Sequence variants of a minibinder against a YdhG-like protein

The target is a YdhG-like domain-containing protein from Mycobacteriaceae.

Target sequence: MSDSPSAEFLAGLPADTRPIAERLISTIAGHAPFDVAVKWRQLTFAVDGDFDHWVCAVAATKRQVHLAFHFGSLLREPEVGFEPSESKYVRKLRYRSVEDVDEAVVRELVTQALEELPRFKG

Starting binder sequence: SEREDRIRALKELLELARRGREAIEAGDEEEIRRVLREIDELKKEAAELISDDLFFRLADGAVTYIEEEDAEAVSKSIKLIEEVLEASQ

All structures and outcomes here are computed predictions, not measurements.

1. Lys44Asn changes a lysine in the binder's second helix that rests against target Glu86. With this change, the modelled complex seems more loosely bound, so the starting design remains the parent sequence. The variant has no reliable predicted placement on the target. A long, positive side chain probably suits the neighbouring glutamate better than a short, neutral one.

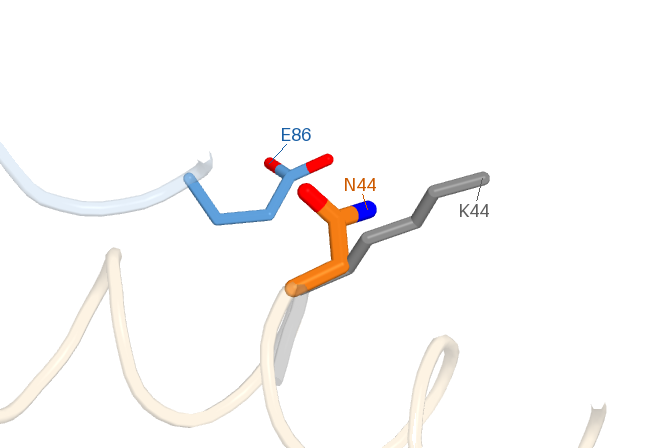
Lys44Asn overlaid on the parent's pose near target Glu86, with the old side chain gray, the new one orange and the target blue. Throughout, dashed lines are the polar contacts of just the one model drawn; the text follows the consensus of the predictions, so the two can differ.

2. Phe56Arg replaces a helix 3 ring that only grazes target Glu86 and Ser87. Predicted binding is down against the parent sequence, which is kept. No dependable bound structure emerges. Arginine might look like a partner for Glu86, but the position may prefer an uncharged ring.

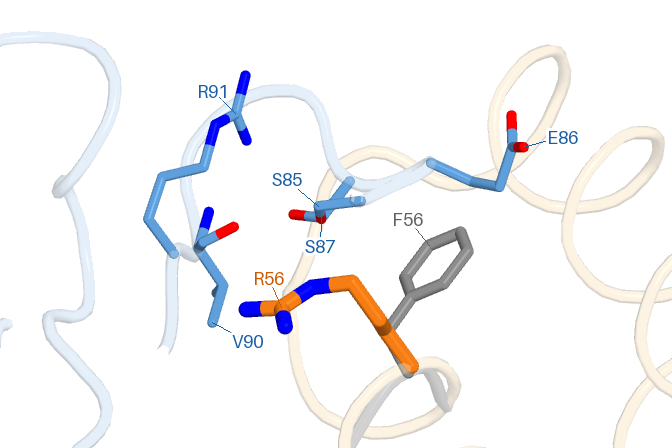
Phe56Arg overlaid on the parent's pose, with target Ser85, Glu86, Ser87, Val90 and Arg91.

3. Ala47Gly removes a helix 2 methyl group that lies against target Glu86. If the binder takes on this change, its engagement with the target is expected to be enhanced. Gly47 hardly meets Glu86, while binder Lys43, a turn away, now leans on it. Glycine usually costs helix stability, but here it may make room for the glutamate to approach the lysine. Ala47Gly joins the parent sequence.

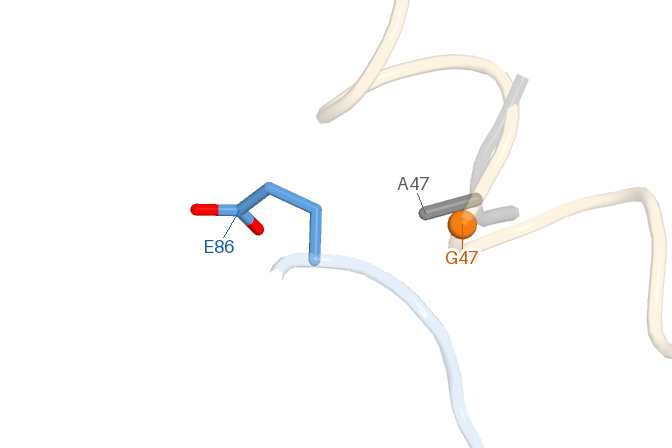
Ala47Gly beside target Glu86.

4. Next is Tyr65Gln, at a helix 3 tyrosine that hydrogen-bonds to target Arg41 and touches Thr61. Computed binding worsens sharply, and the change is dropped. The variant's position on the target is uncertain. Glutamine plausibly gives up the ring's packing without offering Arg41 any strong attraction in return.

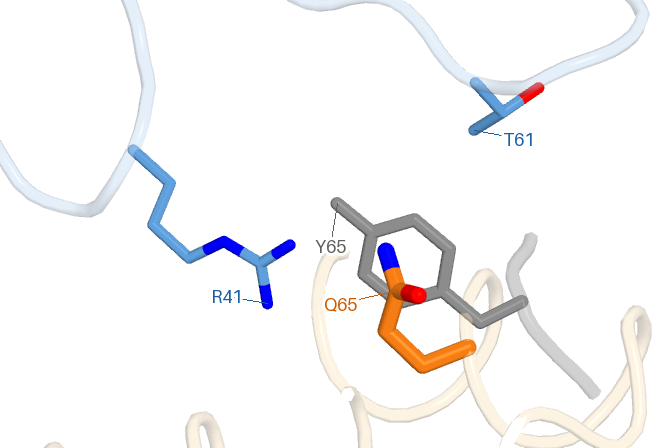
Tyr65Gln with target Arg41 and Thr61.

5. Asp60Ala alters a helix 3 aspartate that sits against target Lys92 and forms a salt bridge with it. This variant's predicted grip is far looser than before, so Asp60 stays. No convincing docked arrangement is found. Alanine cannot pair with the lysine's charge, which suggests that the salt bridge is an important anchor.

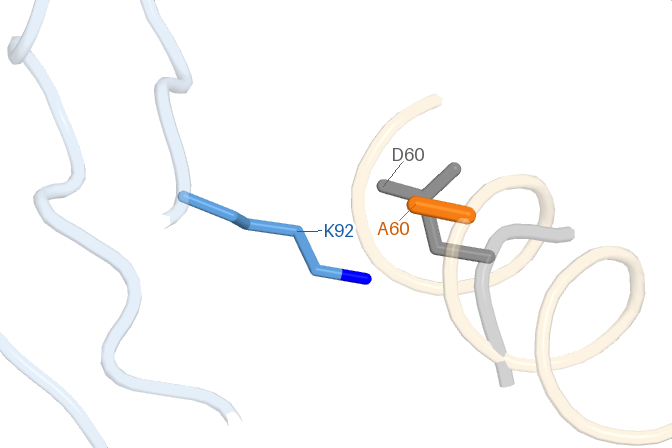
Asp60Ala beside target Lys92.

6. Arg57Tyr swaps out a helix 3 arginine that lies against target Trp40 and Trp54 and hydrogen-bonds to Gln42 and Thr44. With tyrosine here, the modelled complex seems more loosely bound, and the parent sequence stands. The new contacts cannot be assigned with confidence. A broad, rigid ring may fit poorly into the space by the two tryptophans.

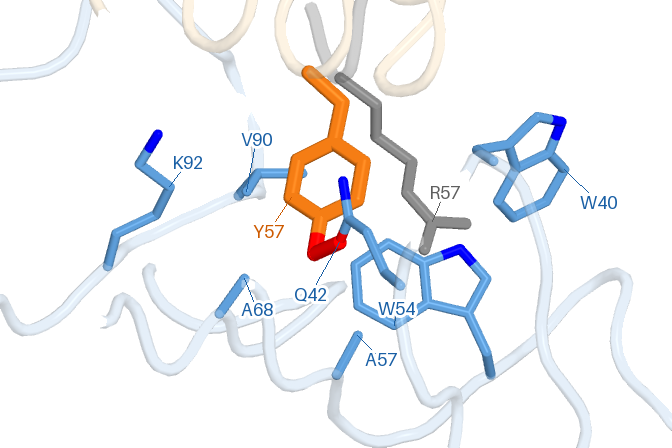
Arg57Tyr among target residues including Trp40, Gln42 and Trp54.

7. Glu68Asp shortens a helix 3 glutamate that hydrogen-bonds to target Thr61 and Gln64 and touches Arg63. Predicted binding is far down against the parent sequence, so Glu68 is retained. The model gives no trustworthy complex. Since the charge is unchanged, length is the likely issue: aspartate may need a less favorable geometry to meet the same partners.

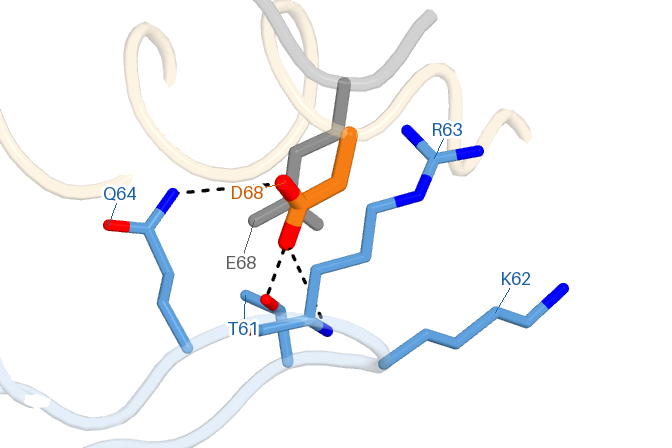
Glu68Asp with target Thr61, Lys62, Arg63 and Gln64.

8. Thr64Gln lengthens a helix 3 residue nestled against target Thr61, Gln64 and His66. If the binder takes on this change, its engagement is expected to be severely impaired, and Thr64 stays. The variant finds no well-defined seat on the target. Compact threonine probably fills a space too tight for glutamine.

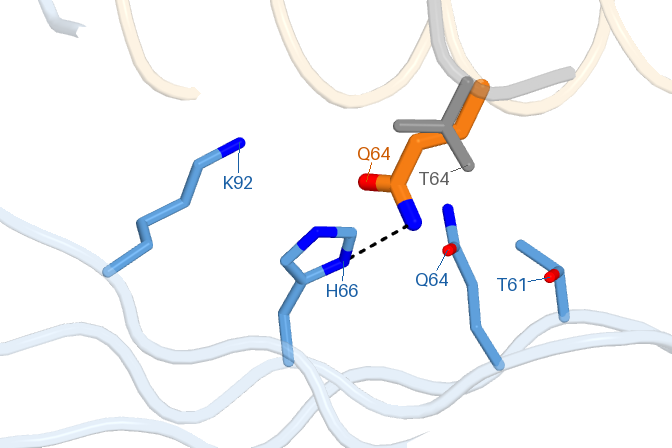
Thr64Gln with target Thr61, Gln64, His66 and Lys92.

9. Next is Glu68Pro, at the glutamate that bonds to target Thr61 and Gln64 and rests on Arg63. Computed binding worsens greatly, leaving the parent sequence as it is. There is no reliable structure to inspect. Proline's side chain cannot make those hydrogen bonds, and its ring may also distort the end of helix 3.

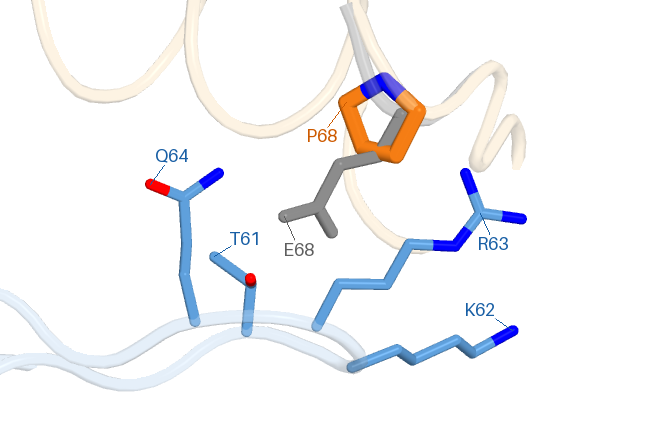
Glu68Pro overlaid on the parent's pose, with target Thr61 through Gln64.

10. Leu80Trp enlarges a helix 4 leucine that presses against target Trp40 and Arg41. The variant's predicted grip is much looser than before, so leucine is kept. How it would dock is unresolved. The larger indole ring probably crowds two bulky target side chains that leucine accommodates.

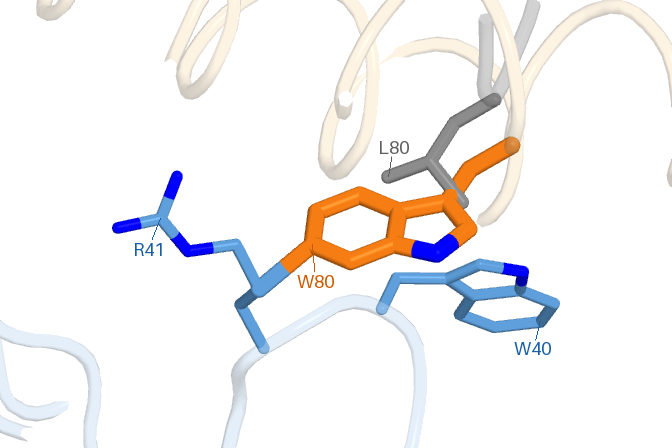
Leu80Trp beside target Trp40 and Arg41.

11. Arg57Ile puts a branched hydrocarbon in place of the arginine that touches target Trp40 and Trp54 and bonds to Gln42 and Thr44. With this change, the modelled complex seems far more tightly bound. Of those contacts, Ile57 keeps only the packing against Trp54. Binder Asp53 trades its hydrogen bond and packing with target Trp54 for contact with Val90, binder Val84 leaves target Trp40, and binder Glu68 gains a hydrogen bond to the backbone of target Lys62. A compact, nonpolar residue may suit the Trp54 surface better than either arginine or tyrosine, letting the helix settle differently. Arg57Ile is carried forward with Ala47Gly.

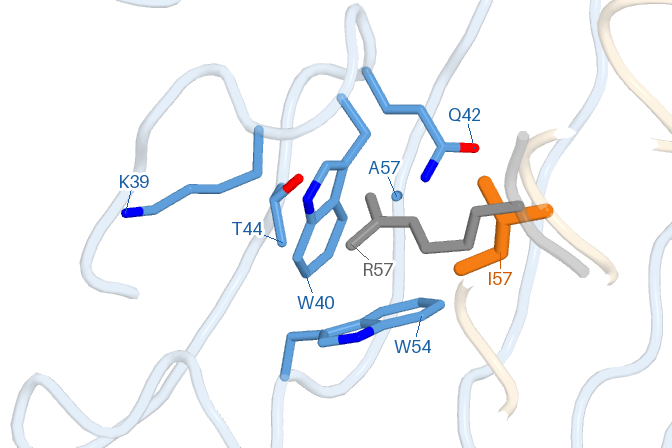
Arg57Ile among target residues including Trp40, Gln42, Thr44 and Trp54.

12. Tyr65Glu replaces the helix 3 tyrosine, which in the current parent sequence only rests against target Thr61. Predicted binding is far up against that parent. Glu65 forms a salt bridge with target Arg41. That arginine also gains a hydrogen bond from binder Ser77, and the like charge of binder Lys76 is no longer close to it. Binder Glu68 adds a hydrogen bond to the backbone of target Arg63. Similarly sized glutamine fared badly here, albeit in an earlier parent, so the negative charge is the likely benefit. Tyr65Glu enters the parent sequence.

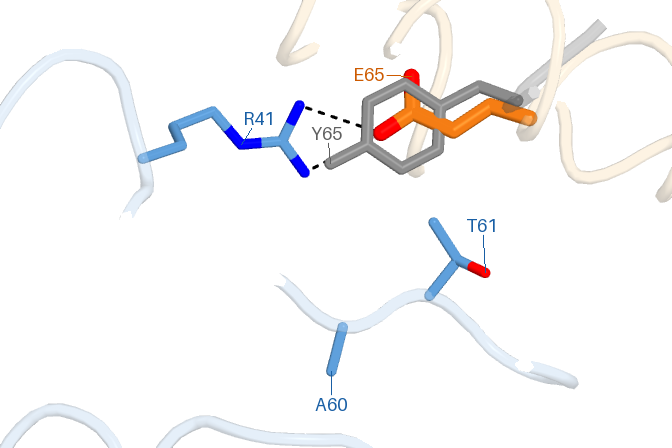
Tyr65Glu with target Arg41, Ala60 and Thr61.

13. Glu68Asp is now made in the updated parent sequence, where Glu68 hydrogen-bonds to target Thr61, Gln64 and the backbone of Lys62 and Arg63, and also lies against Arg63. If the binder takes on this change, its engagement is expected to be greatly impaired, so it is set aside. Asp68 keeps all those interactions and also touches Lys62. Binder Glu67 gains a hydrogen bond to target Gln64, and binder Val84 returns to target Trp40. These contacts do not explain the drop, though reaching the same partners with a shorter side chain might impose strain.

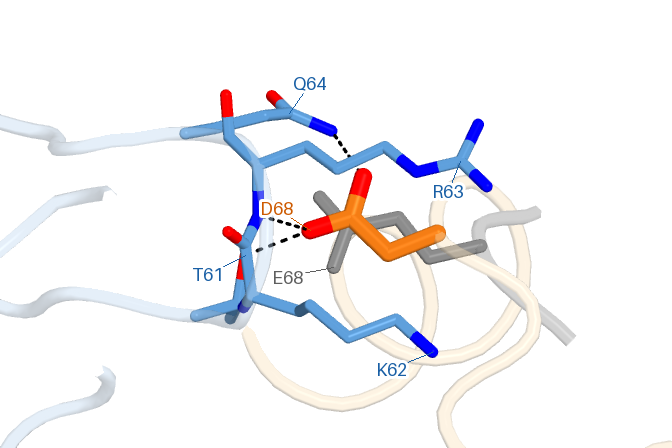
Glu68Asp beside target Thr61, Lys62, Arg63 and Gln64.

14. Next is Glu68Trp, which places a large aromatic group where glutamate bonds to the target's Thr61 to Gln64 loop. Computed binding worsens steeply, and the parent sequence is unchanged. No clear binding mode is predicted. Tryptophan lacks the carboxylate's hydrogen-bond acceptors and is probably too bulky for this loop.

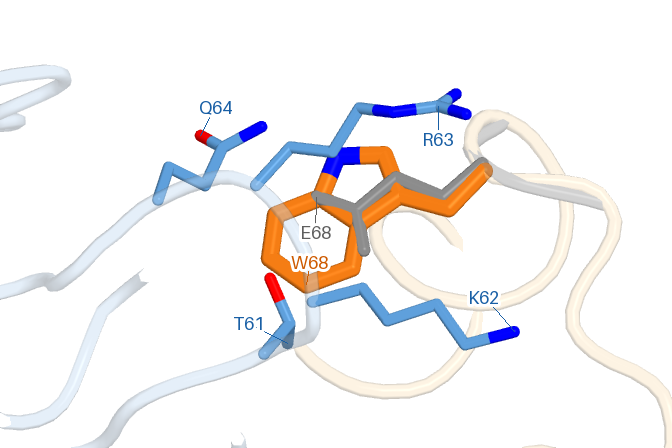
Glu68Trp overlaid on the parent's pose, with target Thr61 through Gln64.

15. Glu68Gln keeps the length of the glutamate bonded to that same target loop but removes its charge. The variant's predicted grip is far looser than before, so Glu68 remains. Gln68 hydrogen-bonds to target Thr61, has a backbone hydrogen bond with Lys62, and touches Lys62 and Arg63, but the bonds to Gln64 and the Arg63 backbone are gone. This positively charged loop appears to favor a carboxylate, whose oxygens can both accept hydrogen bonds.

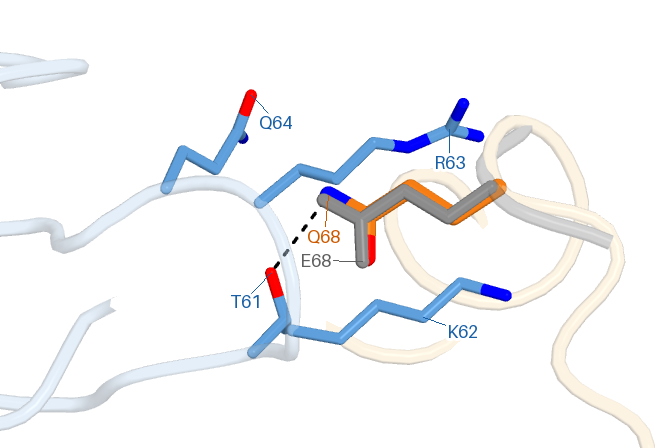
Glu68Gln with target Thr61, Lys62, Arg63 and Gln64.

16. Asp53Ala trims a helix 3 aspartate that now rests against target Val90. With this change, the modelled complex seems more tightly bound. Ala53 only brushes target Trp54, His70 and Val90, while binder Ile57 gains contact with target Gln42 and binder Lys43 again meets target Glu86. Having lost its hydrogen bond to Trp54, the aspartate may have been an unpaired charge against a nonpolar surface, a cost that alanine avoids. Asp53Ala is kept.

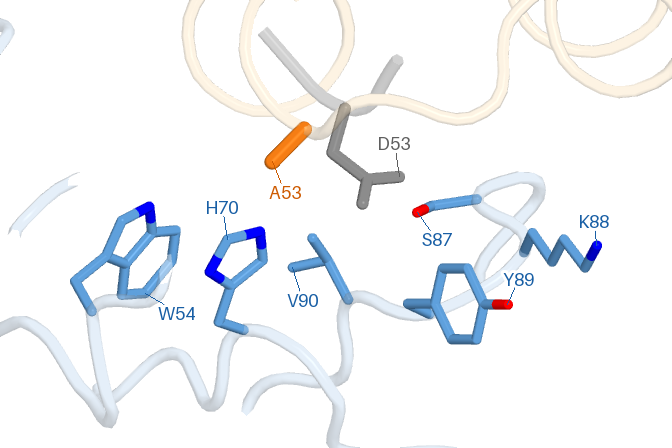
Asp53Ala among target residues including Trp54, His70 and Val90.

The best design overall is Ala47Gly/Asp53Ala/Arg57Ile/Tyr65Glu. It is predicted to bind far better than the starting design, and its interface is modelled with confidence.

Final binder sequence: SEREDRIRALKELLELARRGREAIEAGDEEEIRRVLREIDELKKEAGELISDALFFILADGAVTEIEEEDAEAVSKSIKLIEEVLEASQ

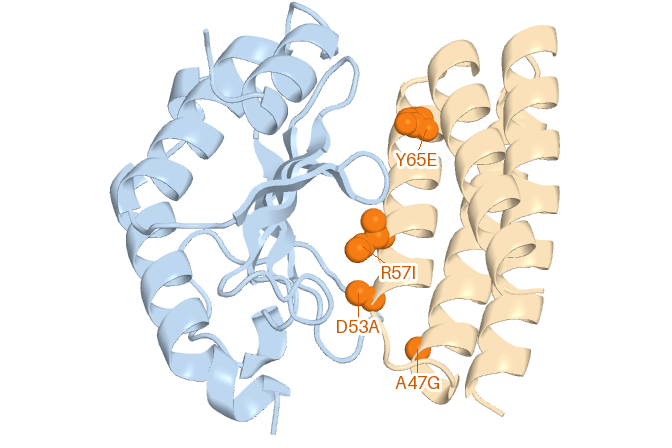
The whole final complex, with the target pale blue, the binder pale orange and the side chains that differ from the start as orange spheres.

Against this target, the predictions favor a helix 3 that presents acidic side chains to basic patches. Binder Asp60 pairs with target Lys92, binder Glu65 pairs with target Arg41, and binder Glu68 hydrogen-bonds along the target's Thr61 to Gln64 loop. Position 68 appears to need both the length and the charge of glutamate, since aspartate, glutamine, proline and tryptophan all fare far worse.

Around these anchors, the predictions favor modestly sized side chains: isoleucine at 57 against target Trp54 and Gln42, threonine at 64 against target Thr61, Gln64 and His66, and leucine at 80 against target Trp40 and Arg41. Small residues do well at 47 and 53, where they make little contact themselves. Binder Lys43, Lys44 and Phe56 gather around target Glu86. Binder Leu54 meets target Trp40, binder Asp70 meets target Lys62, and binder Lys76 and Ser77 meet target Arg41, although no variant tests those positions.

The predictions argue against neutralizing Asp60 or Glu68, against glutamine at 64 or 65, and against large rings at 57 or 80. They also disfavor exchanging Lys44 for asparagine or Phe56 for arginine.